# Mutations at an antibody interface with a YhbY family protein

The binder, an antibody Fv, covers two helices and the neighbouring loops of a YhbY family RNA-binding protein from Planctomycetota. This surface mixes glutamates and arginines with small hydrophobic patches. All structures and binding outcomes here are computed, and none is measured.

Target sequence: MLDGKTARALRARANRLDAALTVGDGEPSESVLRHVSAVLDAQELVKVRVSTDDRDACHRVAAQLAENLGCELVQVVGRVAVLYRGATGGSAQPSAAS

Starting design: VH: QVQLQQSDAELVKPGASVKISCKASGYVSPDAFMHWVKQKPEQGLEWIGYIILGYDYTKYNEKFKGKATLTADKSSSTAYMQLNSLTSEDSAVYFCKMGIEGYWGQGTTLTVSS VL: DIVMTQSQKFMSTSLGNRVSVTCKASQNVDKFVAWFQQKPGQSPKTLIYSASYRHSGVPDRFTGSGSGTDFTLTINNVQSEDLAEYFCQQSFSYPFTFGGGTKLEIK

Predicted structure:
């Protein structure tokens, strides 16, 4: 979990990123997980677009990505999930996600 | 800080069913995962499945399909696992675990004895 | 199912020493490995996620490393409270699977 100050900084940084990939609304595939993991390793922060008309499906896919990867779900805006796995992720005492 | 409180130990006869509860205190996101894990001293830890609390979405280990049923009550932040058609092989300690944060409940001991 | 193998079931060490607990996956699981500590009579506690990221409140002397199939949990400057069993778990492919555990004794 991220504290409120860190989460706000990450949201601000994410606003200027393009989505690194687009995924469907099914359970994330192994290739998707590897791809997102590689981006997180390189950049700590990634945007993933979920191709769906269903807001709940978008949130589910975002949560599944975070869960499998062991990373933070920073936010979901529209159909875009913002994920974070940084050097401070394991040492921080984050609050519950908003 | 989330704390997970599980229901008390159960002693039951073969063929019965039990329903184990796991109540989360504190704030819990609707995107939160509640995993269930079985522990036997000789067989270690086995992942049973999870439920995503806000969406009632479940995923099961195939080994436990038909044995376990996962549900949740969103209003009380409580997850449940029902175990059916109990045999001595189901005797174990069962844990709930909150997903990314890795918070674990205290465990519920199930003893199936004739 | 992906088998996670911890080849050492028991390890013994002295206070202050460095120990390494290993875990091998039967298939490539990238970095999707977590480590758990279970002290006698207690529920497990998460130490490491994503192979190398420490969970909140975990001391710096615990470090994780590896990717692909070979993973290591290293405990530096072993303390008496590190008496526990250590498990790895993969979250790359369903079903999620755990290693068999490694019990650490402190002399």
């Amino acid at each position: 979990m991220l504290d409120g100050k860190t989460a706000r900084a990450l949201r601000a940084r994410a606003n200027r990123l393009d989505a690194a990939l687009t995924v469907g609304d099914g359970e994330p595939s192994e290739s998707v997980l590897r791809h997102v993991s590689a981006v997180l390793d390189a950049q700590e922060l990634v945007k993933v677009r979920v191709s769906t008309d269903d807001r709940d499906a978008c949130h589910r896919v975002a949560a599944q990505l975070a869960e499998n990867l062991g990373c933070e779900l920073v936010q979901v805006v529209g159909r875009v999930a913002v994920l974070y796995r940084g050097a401070t992720g394991g040492s921080a005492q984050p609050s519950a996600a908003s | 800080q989330v704390q997970l409180q599980q229901s008390d130990a159960e002693l039951v006869k073969p063929g019965a069913s039990v329903k184990i509860s796991c109540k989360a205190s504190g704030y819990v996101s609707p995107d939160a995962f509640m995993h269930w894990v079985k522990q036997k001293p000789e067989q270690g830890l086995e992942w049973i499945g999870y439920i995503i609390l806000g969406y009632d979405y479940t995923k099961y280990n195939e080994k436990f399909k038909g044995k376990a049923t996962l549900t949740a009550d969103k209003s009380s932040s409580t997850a449940y696992m029902q175990l059916n058609s109990l045999t001595s092989e189901d005797s174990a300690v069962y844990f709930c675990k909150m997903g990314i944060e890795g918070y674990w409940g205290q465990g519920t001991t199930l003893t199936v004895s004739s | 199912d992906i088998v996670m193998t911890q080849s050492q079931k028991f390890m013994s060490t002295s206070l202050g020493n460095r120990v390494s607990v290993t875990c091998k996956a039967s298939q490539n699981v990238d970095k999707f490995v977590a480590w758990f500590q279970q002290k006698p009579g207690q529920s497990p506690k998460t130490l490491i996620y994503s192979a190398s990221y420490r969970h909140s409140g975990v001391p710096d002397r615990f470090t994780g490393s590896g990717s692909g199939t070979d993973f290591t949990l290293t405990i530096n400057n072993v303390q008496s409270e590190d008496l526990a069993e250590y498990f790895c778990q993969q979250s790359f492919s369903y079903p999620f699977t755990f290693g068999g555990g490694t019990k650490l004794e402190i002399k």

HC and LC mark the binder's heavy and light chains, and residues without a prefix belong to the target. Numbering is sequential along each chain. Each step mutates the best design so far, called the parent.

## The light-chain CDR2 and heavy-chain CDR1 region

Step 1 is LC S50E + LC S93H. The serines hydrogen-bond to the L69 backbone and to E30, respectively. The variant is predicted to bind far worse and has no reliable pose. Either lost bond could matter.

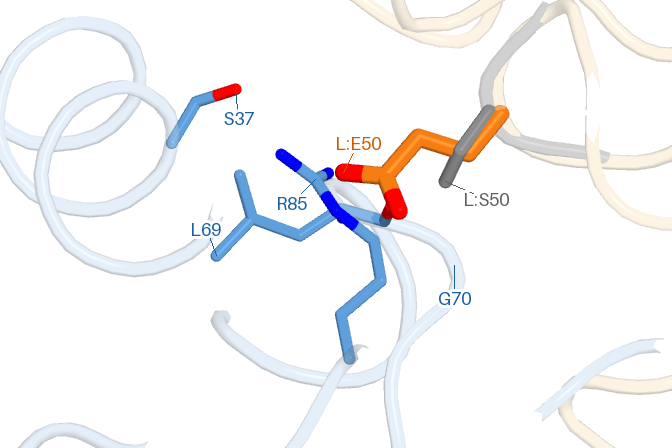
LC S50E on the parent's pose near L69, G70 and R85, with the old side chain gray, the new one orange and target residues blue. Dashes in these pictures mark polar contacts in a single prediction; a bond that most other predictions lack is treated as absent in the text.

Step 2, HC Y27W + LC Y94Q, replaces one tyrosine with no lasting contact and another that grazes E27 and N68. The prediction is essentially unchanged, and the parent stays. HC W27 remains unengaged and LC Q94 only brushes E27, suggesting that both positions contribute little here.

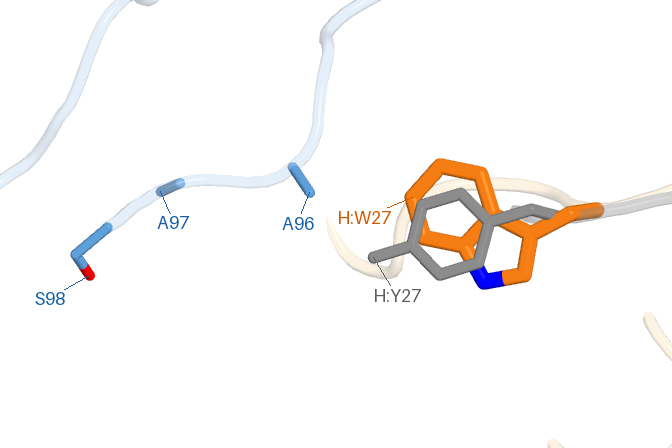
HC Y27W with target residues A96, A97 and S98.

In step 3, LC Y53F removes the hydroxyl from a ring resting against R85. The result is level with the parent and is not kept. The phenylalanine lies along R85 through T88, so the hydroxyl appears dispensable.

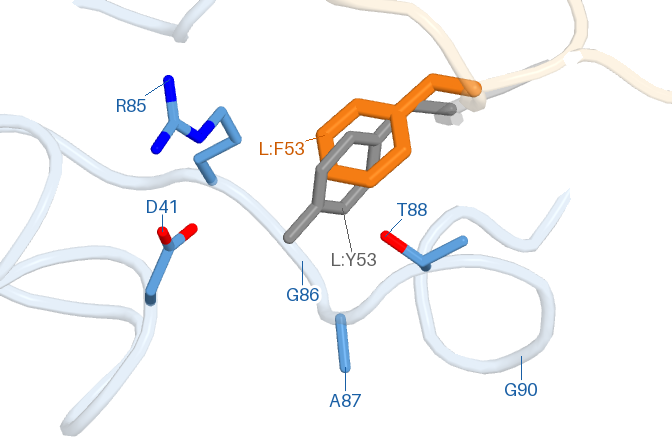
LC Y53F beside R85, G86, A87 and T88.

Step 4 is HC F33Y + LC D30V. The phenylalanine covers A63, Q64 and E67, while the aspartate skims R34 and S37. The modelled interaction gets weaker. HC Y33 hydrogen-bonds to the backbone of A63 and Q64, and LC V30 meets R34, but HC Y57 and HC K59 lose contacts with E27. Those losses may outweigh the gains.

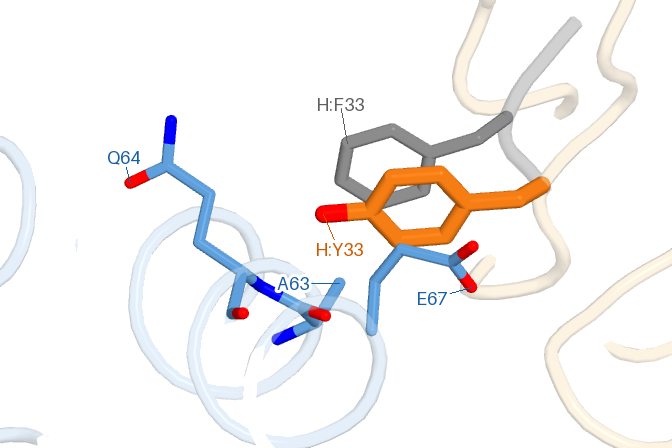
HC F33Y against A63, Q64 and E67.

Step 5, LC S50D, changes only the serine bonded to the L69 backbone. It is strongly disfavored by the calculation, which finds no dependable pose. A carboxylate cannot donate a hydrogen bond as serine does, and it probably fits poorly so close to backbone oxygens.

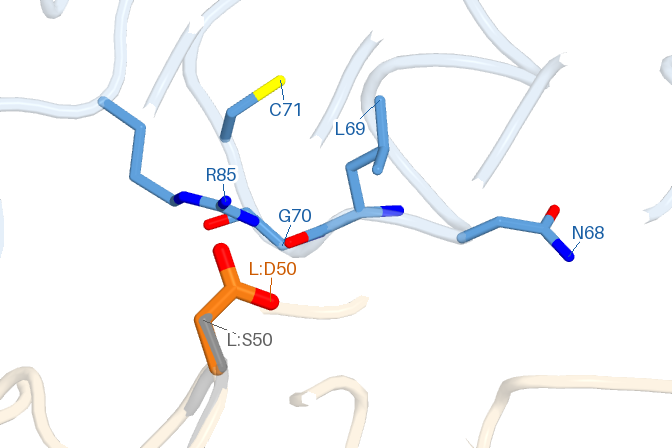
LC S50D on the parent's pose near N68, L69 and G70.

## The CDR3 loops

Step 6 is HC I100Y. The isoleucine leans on E67 and hydrogen-bonds to it through its own backbone. The variant comes out ahead in the prediction and becomes the parent. Tyrosine keeps both contacts, extends across G70 and C71, and hydrogen-bonds to E72. Its flat ring likely suits the surface left open by glycine while carrying a donor to the acid beyond.

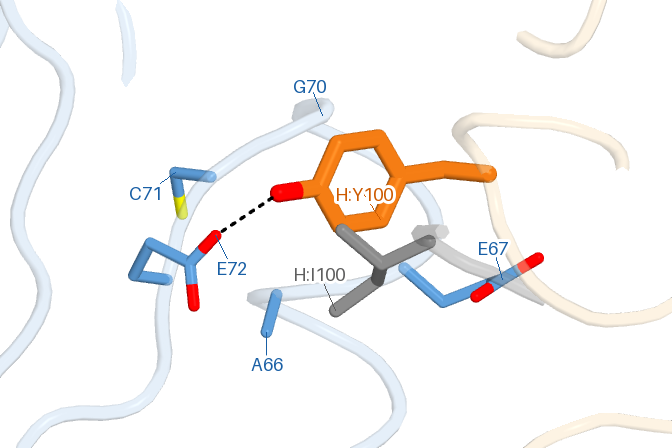
HC I100Y with E67, G70, C71 and E72.

Step 7, LC F92D, replaces a ring lying against E30 and R34. The design is predicted to bind worse. Aspartate forms a salt bridge with R34 but sits close to E30, and that repulsion, together with lost packing, probably costs more than the bridge returns.

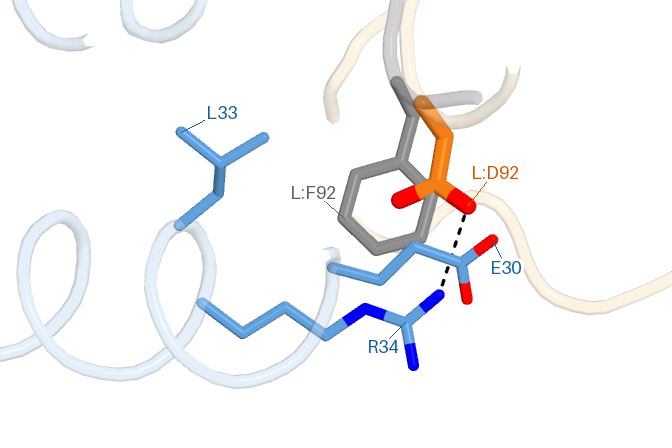
LC F92D beside E30, L33 and R34.

Step 8 combines LC S50D + LC Y94K, altering the serine bonded to L69 and the tyrosine at the fringe of E27 and N68. It falls far behind in the prediction, with no trustworthy pose. LC S50D had this effect alone and may account for it again.

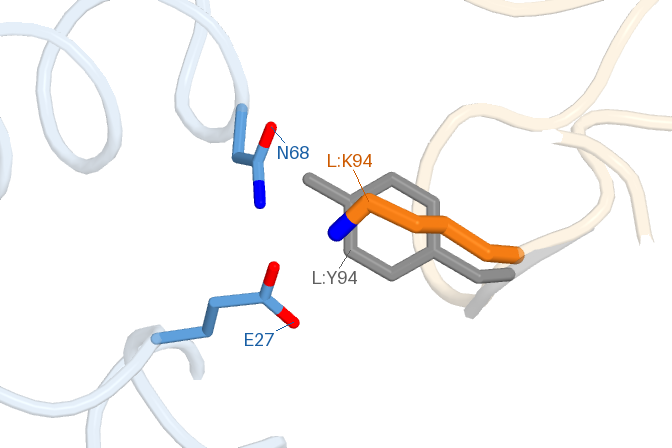
LC Y94K on the parent's pose near E27 and N68.

## The CDR2 flanks and neighbouring light-chain contacts

Step 9 is LC Y53D. In the current parent, this tyrosine contacts R85, A87 and T88 and hydrogen-bonds to the G86 backbone. The modelled interaction gets much weaker. The pose shifts and the aspartate holds no stable contact, even with R85. A short acid seems unable to replace packing along this loop.

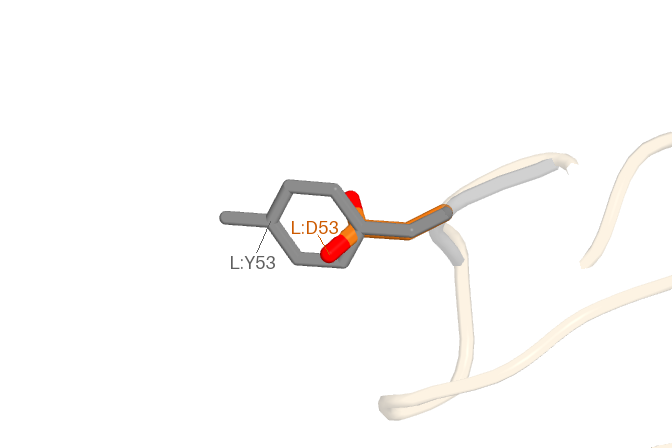
LC Y53D with the parent overlaid on the new pose and no target residue near enough to draw.

Step 10, HC Y55R + LC Y53D, repeats that mutation and also replaces a tyrosine that rests on H59 and hydrogen-bonds to it. The pair is far inferior by the score, and the binder cannot be placed reliably. The arginine's share is unclear from this pair.

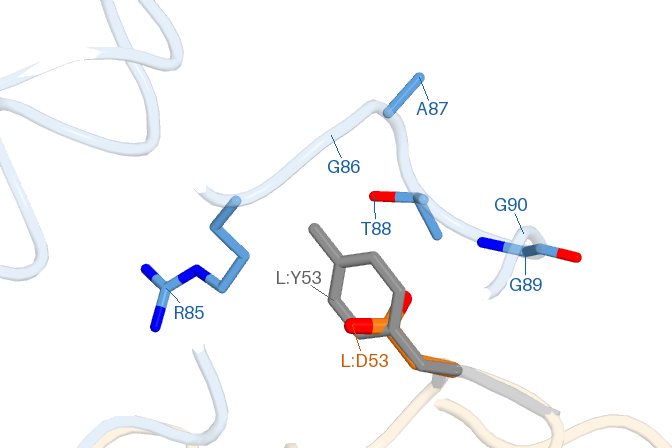
LC Y53D on the parent's pose beside the loop from R85 to G90.

Step 11 makes HC Y55R alone, at the same H59 contact. Predicted binding is far worse. The arginine finds no lasting partner, the pose moves, and heavy-chain packing on A63 and E27 is reduced. The tyrosine likely helps anchor this flank.

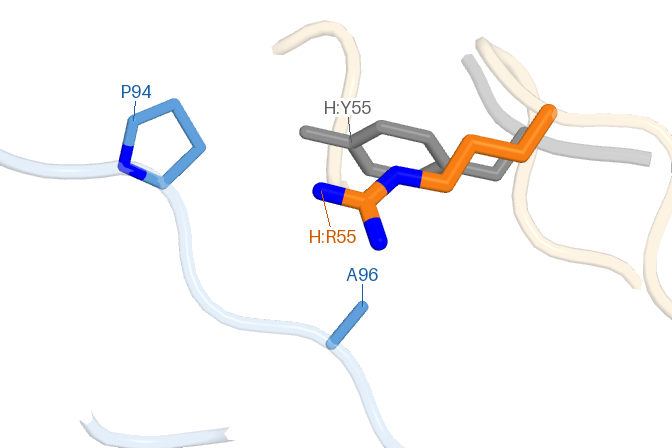
HC Y55R with P94 and A96, the parent overlaid on the new pose.

Step 12 is LC S56F + LC F92S. The serine only grazes target S91, whereas the phenylalanine sits against E30 and R34. The calculation disfavors the pair. LC F56 makes no stable contact, and LC S92 hydrogen-bonds to E30. As in step 7, a polar contact may be poor compensation for the ring, although this mutation is not isolated.

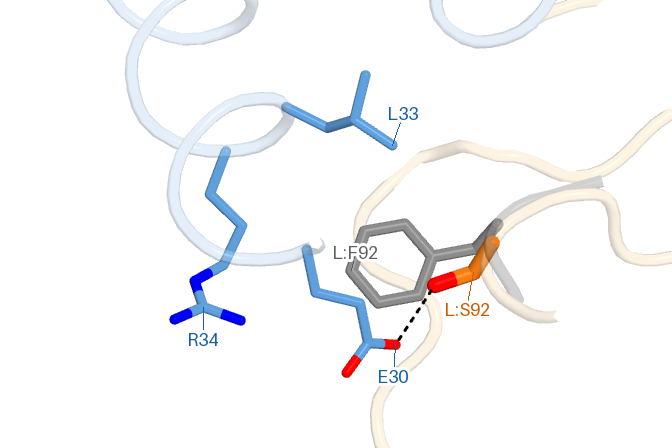
LC F92S beside E30, L33 and R34.

Step 13 is LC F32M + LC Y53R. The phenylalanine touches S37, N68 and L69, and the tyrosine lines the loop from R85 to T88. The variant is predicted to bind better, and both mutations carry forward. In a shifted pose, methionine retains N68 and L69, while arginine keeps the G86 backbone bond and reaches G89. LC F92 gains contact with L33, and LC Y94 hydrogen-bonds to N68. The flexible side chains may let the light chain settle better, but neither can be credited alone.

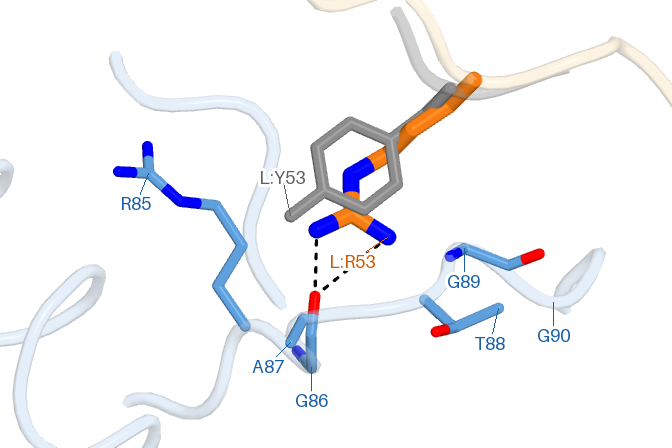
LC Y53R along the loop from R85 to G90.

## Around target residues E67 to E72 and the adjacent loop

Step 14, HC E101K + LC F96W, changes an acid close to E72 and a ring that just reaches N68. The modelled interaction is about as strong as before, so the parent stays. Lysine forms a salt bridge with E72, and tryptophan contacts E67 and N68. These apparently useful contacts do not explain the lack of gain.

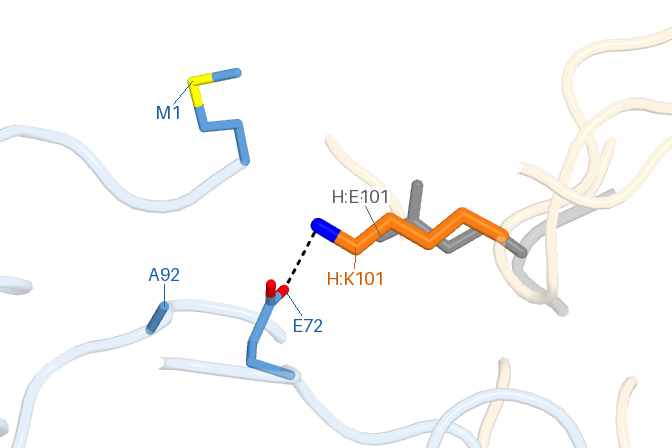
HC E101K with M1, E72 and A92.

Step 15 is HC E101F + LC S50F, replacing the same acid and a serine that now only brushes L69 and G70. It comes out behind in the prediction. HC F101 hardly engages the target. LC F50 presses on L69 and R85, while polar contacts to E72, S37 and D41 disappear elsewhere. Crowding at LC position 50 is one possible cause.

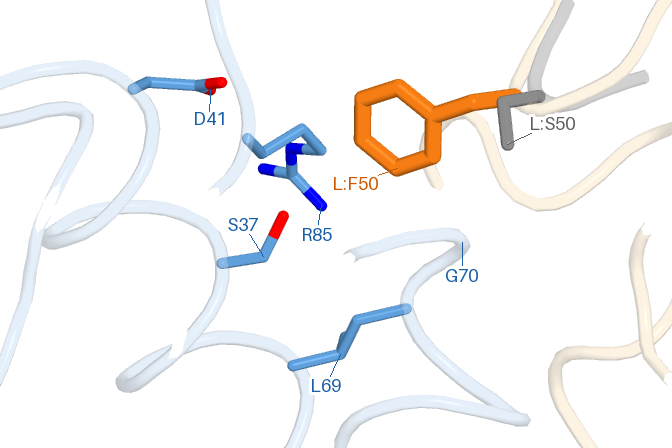
LC S50F among S37, D41, L69 and R85.

Step 16, LC S91H + LC F92H, alters a serine at the edge of N68 and the ring covering E30, L33 and R34. The design is predicted to bind much worse. LC H91 hydrogen-bonds to the N68 backbone, but LC H92 retains only E30, and LC N28 loses its hold on R34. Reduced contact with this helix is the likely cost.

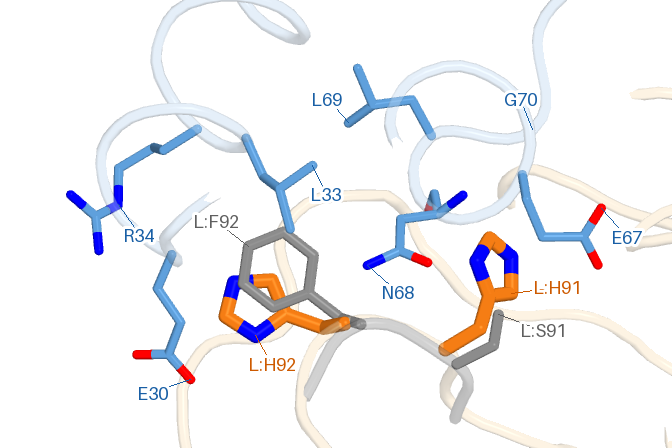
LC S91H + LC F92H with E30, L33, R34 and N68.

Step 17 is HC Y27P + HC Y100T. The first tyrosine has no regular target partner, and the second spans E67, G70, C71 and E72. The variant is inferior by the score. Threonine adds a hydrogen bond to E67 but no longer reaches the other three. This fits the value of reach inferred in step 6, although the proline, also out of contact, could affect its own loop.

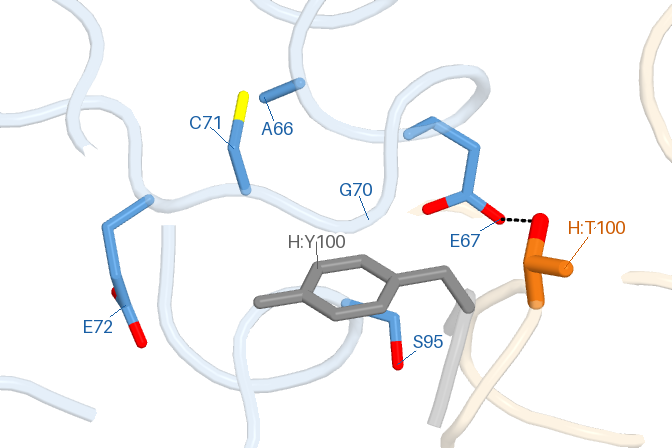
HC Y100T with E67, G70, C71 and E72.

Step 18, LC R53L, replaces the arginine that meets G86 and G89. Predicted binding stays about the same, and the mutation is not kept. Leucine lies against R85, A87, T88 and G89, suggesting that packing can stand in for the hydrogen bond and that positive charge is unnecessary.

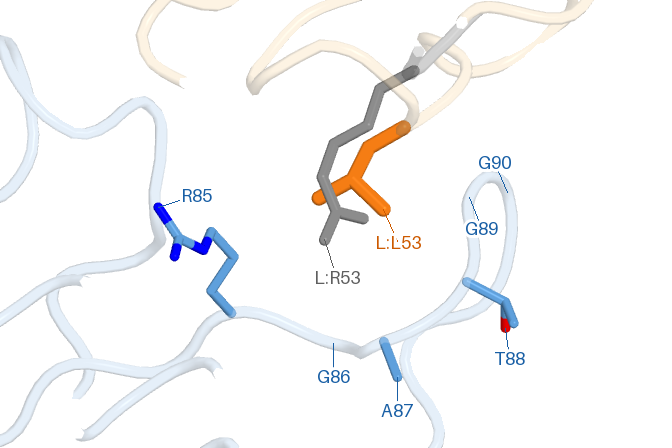
LC R53L along the loop from R85 to G90.

## The whole interface

The best design is the one from step 13, carrying HC I100Y + LC F32M + LC Y53R. It is predicted to bind far better than the starting design, and its interface is modelled with confidence.

Final design: VH: QVQLQQSDAELVKPGASVKISCKASGYVSPDAFMHWVKQKPEQGLEWIGYIILGYDYTKYNEKFKGKATLTADKSSSTAYMQLNSLTSEDSAVYFCKMGYEGYWGQGTTLTVSS VL: DIVMTQSQKFMSTSLGNRVSVTCKASQNVDKMVAWFQQKPGQSPKTLIYSASRRHSGVPDRFTGSGSGTDFTLTINNVQSEDLAEYFCQQSFSYPFTFGGGTKLEIK

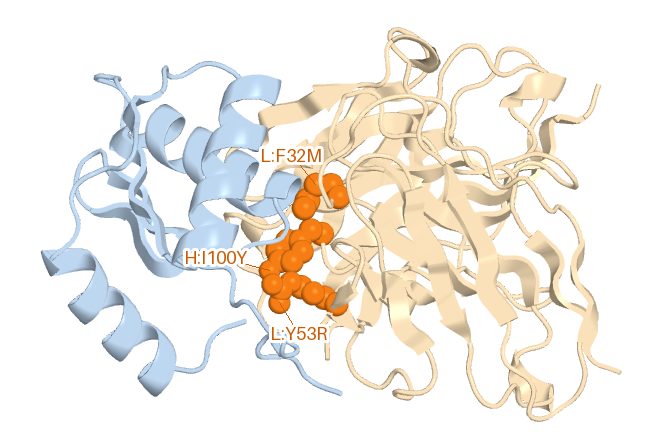
The final complex, with the target pale blue, the binder pale orange and the mutated side chains as orange spheres.

The predictions favor aromatic side chains at three sites: a tyrosine at HC 100 reaching from E67 to E72, a tyrosine at HC 55 against H59, and a phenylalanine at LC 92 across E30, L33 and R34. The best design also retains HC F33 on A63, Q64 and E67, hydrogen bonds from HC H35 to E67 and HC Y50 to Q64, and salt bridges from HC K59 to E27 and LC K31 to D41, though none of these is tested alone. LC 53 accepts aromatic, aliphatic or basic side chains large enough to lie along the loop from R85 to G89. Methionine at LC 32 is favored in combination with arginine at LC 53.

The calculations argue against acids at LC 50, 53 and 92 and against arginine at HC 55, and they suggest keeping LC 50 small and neutral. On this charged surface, an added salt bridge or hydrogen bond does not by itself ensure better predicted binding, especially when a well-packed ring is given up to make it.